The target is the bacterial endoribonuclease YbeY: MKININNLQKKITVKPGKIKELILNILKGEKIKGSGYINICFVEDPLIKKFNAKFLKNDSSTDVLAFDLNDAKIGKVLLADIMISTDTALNNAREFNTRPEDELMLYITHGVLHILGYDDRDKAQKKQMRKKELEYVNR

The starting nanobody, numbered sequentially like the target: EVQLVESGGGLVQTGDSLRLSCAASGSLDGVFSTAWFRQAPGKQRELVARVAVGDVTNYADFAKVRFTISRDTAKQTVYLQMSSLRPEDTAVYYCAVFRPKKSYWGQGTQVTVSS

Folding the sequences together gives this model.
Amino acid sequence: MKININNLQKKITVKPGKIKELILNILKGEKIKGSGYINICFVEDPLIKKFNAKFLKNDSSTDVLAFDLNDAKIGKVLLADIMISTDTALNNAREFNTRPEDELMLYITHGVLHILGYDDRDKAQKKQMRKKELEYVNR
Amino acid sequence: EVQLVESGGGLVQTGDSLRLSCAASGSLDGVFSTAWFRQAPGKQRELVARVAVGDVTNYADFAKVRFTISRDTAKQTVYLQMSSLRPEDTAVYYCAVFRPKKSYWGQGTQVTVSS
């Protein structure tokens, strides 16, 4: 599994080693095996809001754009892009009195769980997603 | 609706270079990633290279040194520059565009590398 971190912002310190460890722990806990490419891209809000209005309507708490690029034509290779707004992380940290770095780890976990098939469209799905997020973020 | 057309394939000799092009027609707004895949006879389609969101490039191990992916946004065109071609690179090469919940594929262009 290849994990690439592309940091296109300077407002929040990004620690690639911790992020890679988090993602690998999620994949292990969800029993994901095999090869793949996961790209995490940190951007400022104007870019992600322009591109993910549909995602914003599905979740009031995050500006995360997750591309599940798995396709029957490519077999069992996990291919994914996750785009995360650091402006949203800063705003939520301020509003909820949390650390911006902790918000980013939560957004990464949320994005990866979406790629793995979790959803958050109804109350039951939101509760399961939150439970899984807390399981991985607290390690 | 997006249509993708690959070009630039052909028969070449070991050690030769080729440049593949993938032109997109139709409306290609918003966020997407683009990639080149290849498929040899009897094998699964495998990633060669991609331009992920945020203009990050990813390469398969076999392509990392010899191939370069690039993108011309104004022309809606993606390129794959291939150098030091080997018989093992013989395959149909496919261009792909990925958006949330939708993928688009070209018809493919044949690359054949003779010894």
């Amino acid at each position: 599994m290849k994990i690439n971190i592309n940091n296109l912002q300077k407002k929040i310190t990004v620690k690639p080693g911790k992020i890679k460890e988090l993602i690998l722990n999620i994949l292990k806990g969800e029993k994901i095996k095999g090869s793949g490419y996961i790209n995490i891209c940190f951007v400022e809000d104007p870019l992600i809001k322009k591109f993910n209005a549909k995602f914003l309507k599905n979740d009031s708490s995050t500006d995360v754009l997750a591309f599940d690029l798995n396709d029957a034509k490519i077999g069992k290779v996990l291919l994914a892009d996750i785009m995360i707004s650091t402006d949203t992380a800063l705003n939520n940290a301020r509003e909820f009195n949390t650390r911006p770095e902790d918000e980013l780890m939560l957004y990464i976990t949320h994005g990866v769980l979406h790629i793995l098939g979790y959803d958050d469209r109804d109350k039951a799905q939101k509760k399961q997603m939150r439970k899984k997020e807390l399981e991985y973020v607290n390690r | 609706e997006v249509q993708l057309v690959e070009s630039g394939g052909g028969l070449v000799q070991t050690g030769d270079s080729l440049r593949l092009s993938c032109a997109a027609s139709g409306s290609l707004d918003g966020v997407f990633s683009t990639a080149w895949f290849r498929q040899a006879p009897g094998k699964q389609r495998e990633l060669v290279a991609r331009v992920a969101v945020g203009d990050v490039t990813n390469y398969a191990d076999f392509a990392k040194v010899r191939f370069t992916i690039s993108r011309d946004t104004a022309k809606q065109t993606v390129y794959l520059q291939m150098s030091s071609l080997r018989p093992e690179d013989t395959a149909v090469y496919y261009c792909a565009v990925f958006r949330p919940k939708k993928s688009y594929w070209g018809q493919g262009t044949q690359v054949t590398v003779s010894s």

Every structure and effect on binding described here is a computed prediction, not a measurement.

## Variant 1: positions 50 and 101

The nanobody changes R to Y at position 50 and K to P at position 101. In CDR2, R50 forms a salt bridge with target D81, hydrogen-bonds to the A80 backbone and rests against L79; K101 has no stable contact. The prediction: a worse binder. Y50 turns to target Y37 and N39, while P101 stays unengaged. Losing the charge pair is a plausible cause.

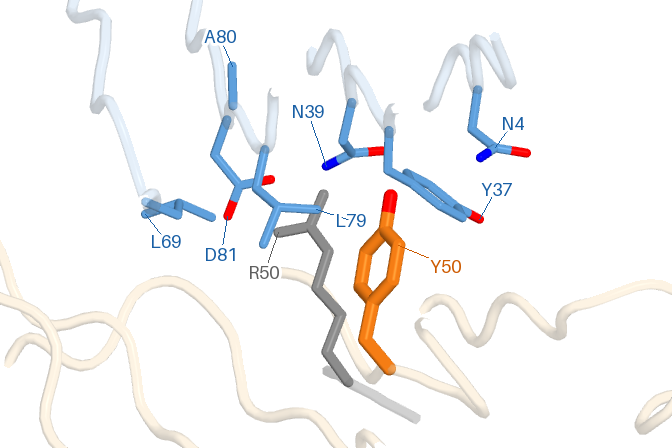
R to Y at position 50 near target Y37, N39 and D81, with the old side chain gray, the new orange and the target blue. The close-ups each come from a single predicted structure, whose polar contacts are dashed; the text counts only contacts that most of the models share.

## Variant 2: positions 53 and 56

Next come V to I at position 53 and V to G at position 56. V53 sits against target F67, D81 and M83, and V56 against N4 and N6. The pair likely favors complex formation, strongly, and becomes the baseline. I53 additionally reaches F51 and makes a backbone hydrogen bond to D81, while G56 only grazes N6. Binder F32 takes over F67 from V31. Fuller hydrophobic packing and less crowding may both contribute.

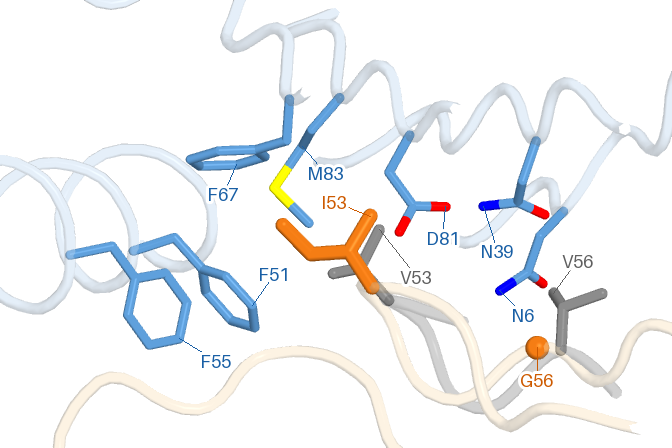
V to I at position 53 and V to G at position 56, near target N6, F51, F67 and M83.

## Variant 3: positions 50, 100 and 103

This variant combines R to S at position 50, P to D at position 100 and S to D at position 103. R50 pairs with target D81, P100 lies against F55 and F67, and S103 hydrogen-bonds to D71. Against the baseline, predicted binding gives a large advantage to the baseline. No reliable docking emerges. Removing a positive charge and adding negative ones probably suits this acidic surface poorly.

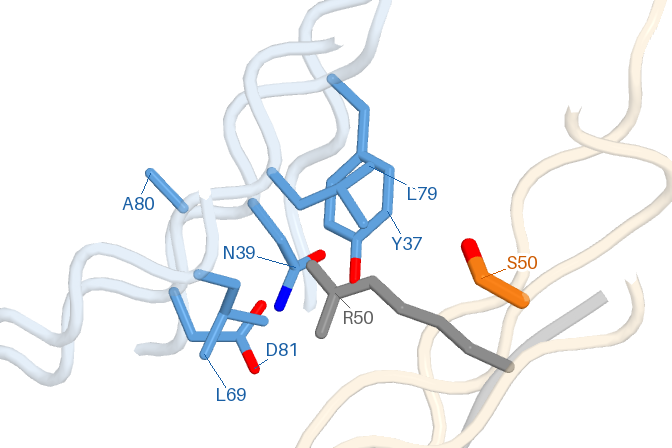
R to S at position 50, near target L79, A80 and D81.

## Variant 4: positions 32, 50 and 53

The replacements are F to W at position 32, R to Y at position 50 and I to W at position 53. F32 touches target F55, F67, L69 and D81; R50 and I53 also meet D81. The modelled result: a much worse binder. The nanobody shifts and W32 disengages, although Y50 and W53 hydrogen-bond to D81. The tryptophans may be too bulky, and the salt bridge is gone again.

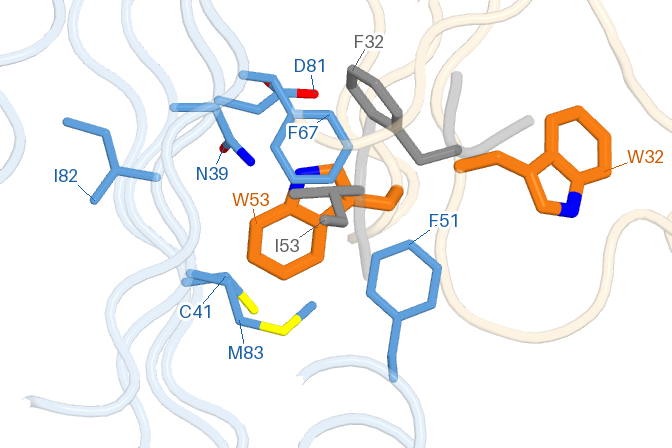
I to W at position 53 and F to W at position 32, near target F51, F67 and M83.

## Variant 5: positions 31 and 56

Here we have V to L at position 31 and G to S at position 56. V31 only brushes target F55, as G56 does N6. The change likely disfavors complex formation. L31 reaches F51 and S56 hydrogen-bonds to N39, but binder F32 loses L69 and D81, and I53 loses its bond to D81. The peripheral gains seem to unsettle the center.

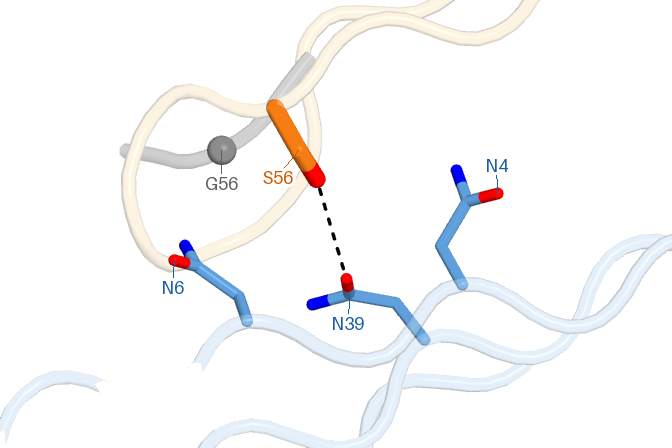
G to S at position 56, near target N4, N6 and N39.

## Variant 6: positions 58 and 103

This one makes N to A at position 58 and S to M at position 103. N58 lightly touches target N4 and N39, and S103 hydrogen-bonds to D71. In predicted binding, the advantage goes to the baseline. A58 contacts nothing consistently, M103 merely leans on D71, and binder R50 loses its bond to A80. Methionine probably substitutes poorly for a hydroxyl beside a carboxylate.

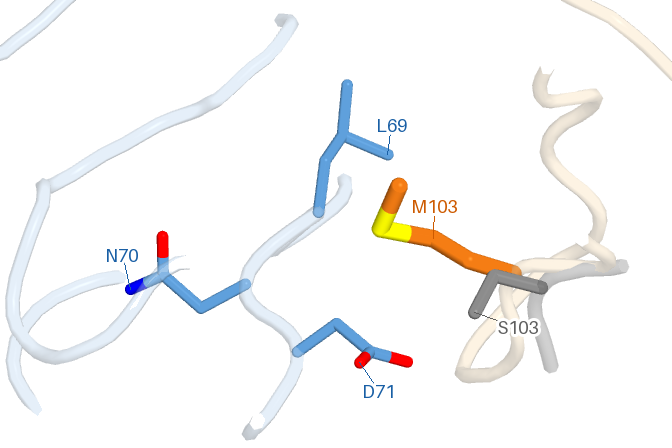
S to M at position 103, near target L69, N70 and D71.

## Variant 7: positions 31, 32 and 52

The replacements are V to A at position 31, F to I at position 32 and A to S at position 52. V31 grazes target F55, F32 covers F55, F67, L69 and D81, and A52 touches N39. The prediction: a better binder, and the new baseline. A31 sits clear, I32 keeps the phenylalanine's partners and adds F51, and S52 hydrogen-bonds to D81. New bonds also link binder D29, R50 and I53 to target K54, Y37 and N6, respectively. The loops may seat better, though no single replacement can be credited.

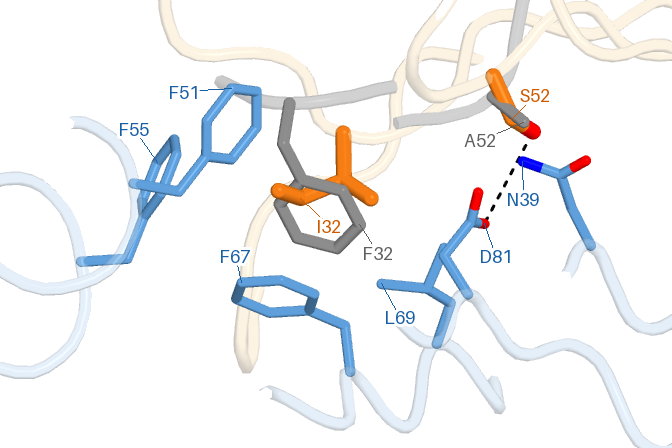
F to I at position 32 and A to S at position 52, near target F51, F55, F67 and D81.

## Variant 8: positions 58 and 103

Now take N to W at position 58 and S to N at position 103. N58 rests on target Y37, and S103 bonds to D71. This likely disfavors complex formation. W58 moves to K2 and N4, while N103 still bonds to D71. Binder R50 and S52 lose their hydrogen bonds to Y37 and D81, respectively, suggesting that the large ring disturbs CDR2.

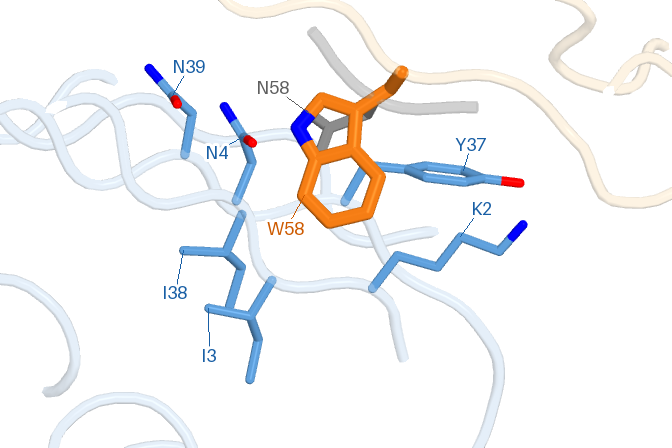
N to W at position 58, near target K2, N4 and Y37.

## Variant 9: positions 32 and 56

This variant has I to Q at position 32 and G to A at position 56. I32 spans target F51, F55, F67, L69 and D81; G56 skims N4, N6 and N39. Compared on predicted binding, the baseline is far ahead. Q32 hydrogen-bonds to D81 but gives up F51 and F55, and binder R50 loses its bonds to the target backbone. A polar amide probably suits the aromatic patch badly. A56 keeps the same faint contacts, but may strain the loop.

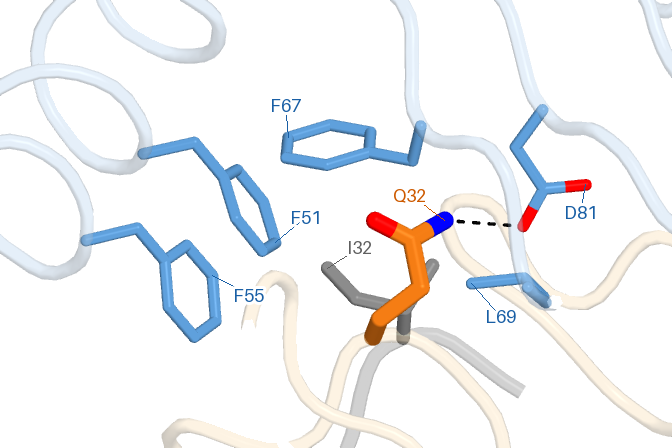
I to Q at position 32, near target F51, F55, F67 and D81.

## Variant 10: positions 29, 32 and 33

CDR1 receives D to Q at position 29, I to L at position 32 and S to L at position 33. The D29 backbone bonds to target K54, I32 covers the aromatic patch, and S33 grazes L69 and D81. The computed outcome: a much worse binder. Q29 lets go, L32 retains only F51, and L33 touches L69. The loop appears to lose its fit despite the added hydrophobicity.

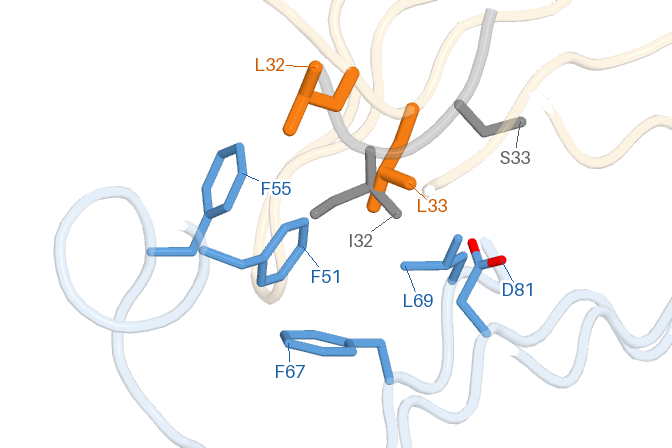
I to L at position 32 and S to L at position 33, near target F51, F67 and L69.

## Variant 11: positions 33 and 99

Next are S to R at position 33 and R to F at position 99. Both old residues barely reach target L69, and S33 also skims D81. Together they likely disfavor complex formation, by a wide margin. R33 makes a salt bridge with D81 and takes over L79 and A80 from binder R50, while F99 stays marginal. The arginines seem to compete for one site.

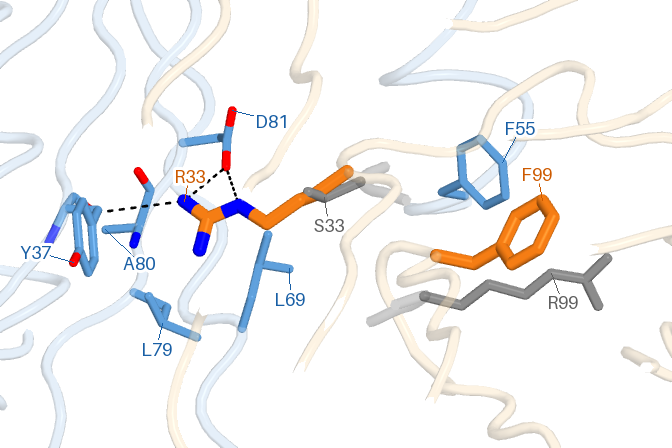
S to R at position 33 and R to F at position 99, near target L69, L79 and D81.

## Variant 12: positions 32 and 56

Here the replacements are I to L at position 32 and G to N at position 56. I32 lies across the aromatic patch and L69, with G56 just reaching target N4, N6 and N39. Predicted binding gives the baseline a large advantage. L32 holds only F55 and F67, N56 presses on N6 and N39, and binder R50 again loses its bonds to the target backbone. Leucine's different branching and crowding at 56 could each be responsible.

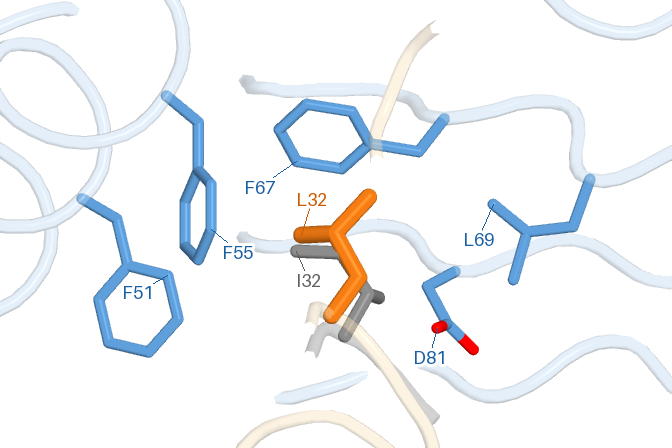
I to L at position 32, near target F51, F55, F67 and L69.

## Variant 13: positions 99 and 102

CDR3 receives R to G at position 99 and K to G at position 102. R99 brushes target L69, and K102 has no lasting contact. The prediction: a better binder, which becomes the baseline. The glycines hardly touch the target, but binder F98 gains D71 and I74, and S103 adds a backbone hydrogen bond to D71. Extra flexibility may let these neighbors settle closer.

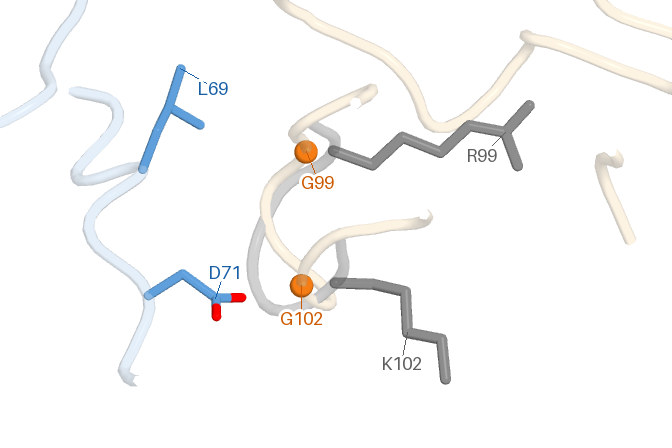
R to G at position 99 and K to G at position 102, near target L69 and D71.

## Variant 14: positions 52 and 54

This variant carries S to Y at position 52 and G to F at position 54. S52 hydrogen-bonds to target D81, and the G54 backbone to N6. The pair likely disfavors complex formation, strongly. Y52 meets target N39 and C41, and F54 reaches a hydrophobic patch including L8 and M83. However, both original bonds disappear, as do several from binder R50 and I53. The rings probably displace CDR2.

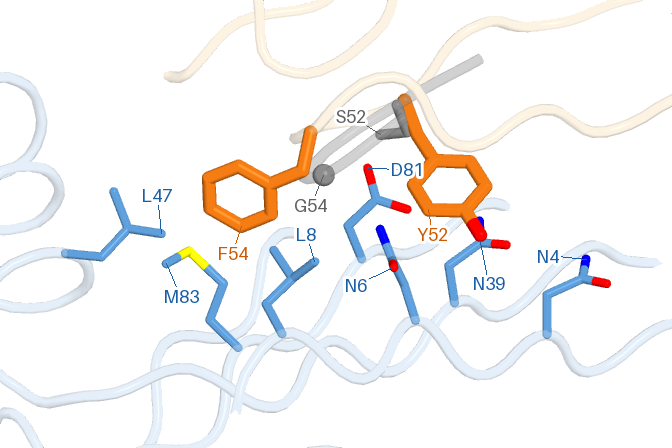
G to F at position 54 and S to Y at position 52, near target N6, L8, N39 and M83.

## Variant 15: positions 53 and 103

The replacements are I to F at position 53 and S to D at position 103. I53 contacts target C41, F51, F67, D81 and M83, with backbone bonds to N6, N39 and D81; S103 bonds to D71. On predicted binding, the advantage lies heavily with the baseline. F53 loses F67, D81 and the backbone bonds, and D103 puts a negative charge beside D71. Poor fit and repulsion may both matter.

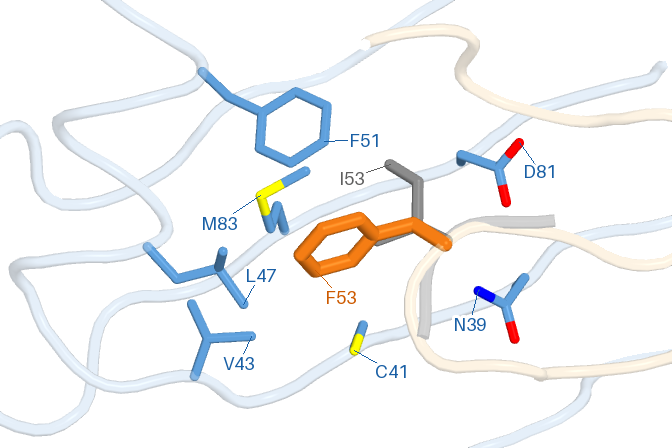
I to F at position 53, near target N39, C41, F51 and M83.

## What YbeY wants from a binder

The best design overall is variant 13, with a confidently modelled interface and far better predicted binding than the start. Its sequence is: EVQLVESGGGLVQTGDSLRLSCAASGSLDGAISTAWFRQAPGKQRELVARVSIGDGTNYADFAKVRFTISRDTAKQTVYLQMSSLRPEDTAVYYCAVFGPKGSYWGQGTQVTVSS

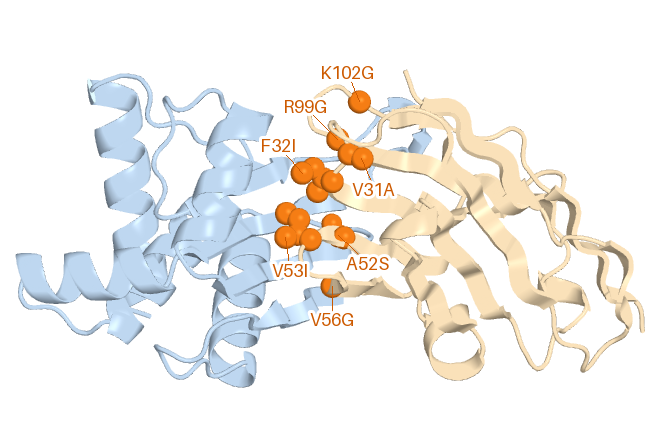
The final complex, with the target pale blue, the binder pale orange and side chains that differ from the start as orange spheres.

The predictions favor isoleucine at binder positions 32 and 53, covering the hydrophobic surface around target F51, F55, F67 and M83. They favor R50 and S52 as partners for target D81, and S103 for D71. Glycines at 54 and 56 appear to keep CDR2 close to the target's strands, while those at 99 and 102 may help F98 settle against L69, D71, I74 and L79. The framework contributes too, with binder F37 and W105 on target I74, binder L47 on Y37 and D61 paired with K2.

Since the replacements came in groups, these preferences are inferences. They argue against aromatic rings at 52 to 54, tryptophan, leucine or glutamine at 32, any side chain at 56, a competing arginine at 33, and negative charge facing target D71.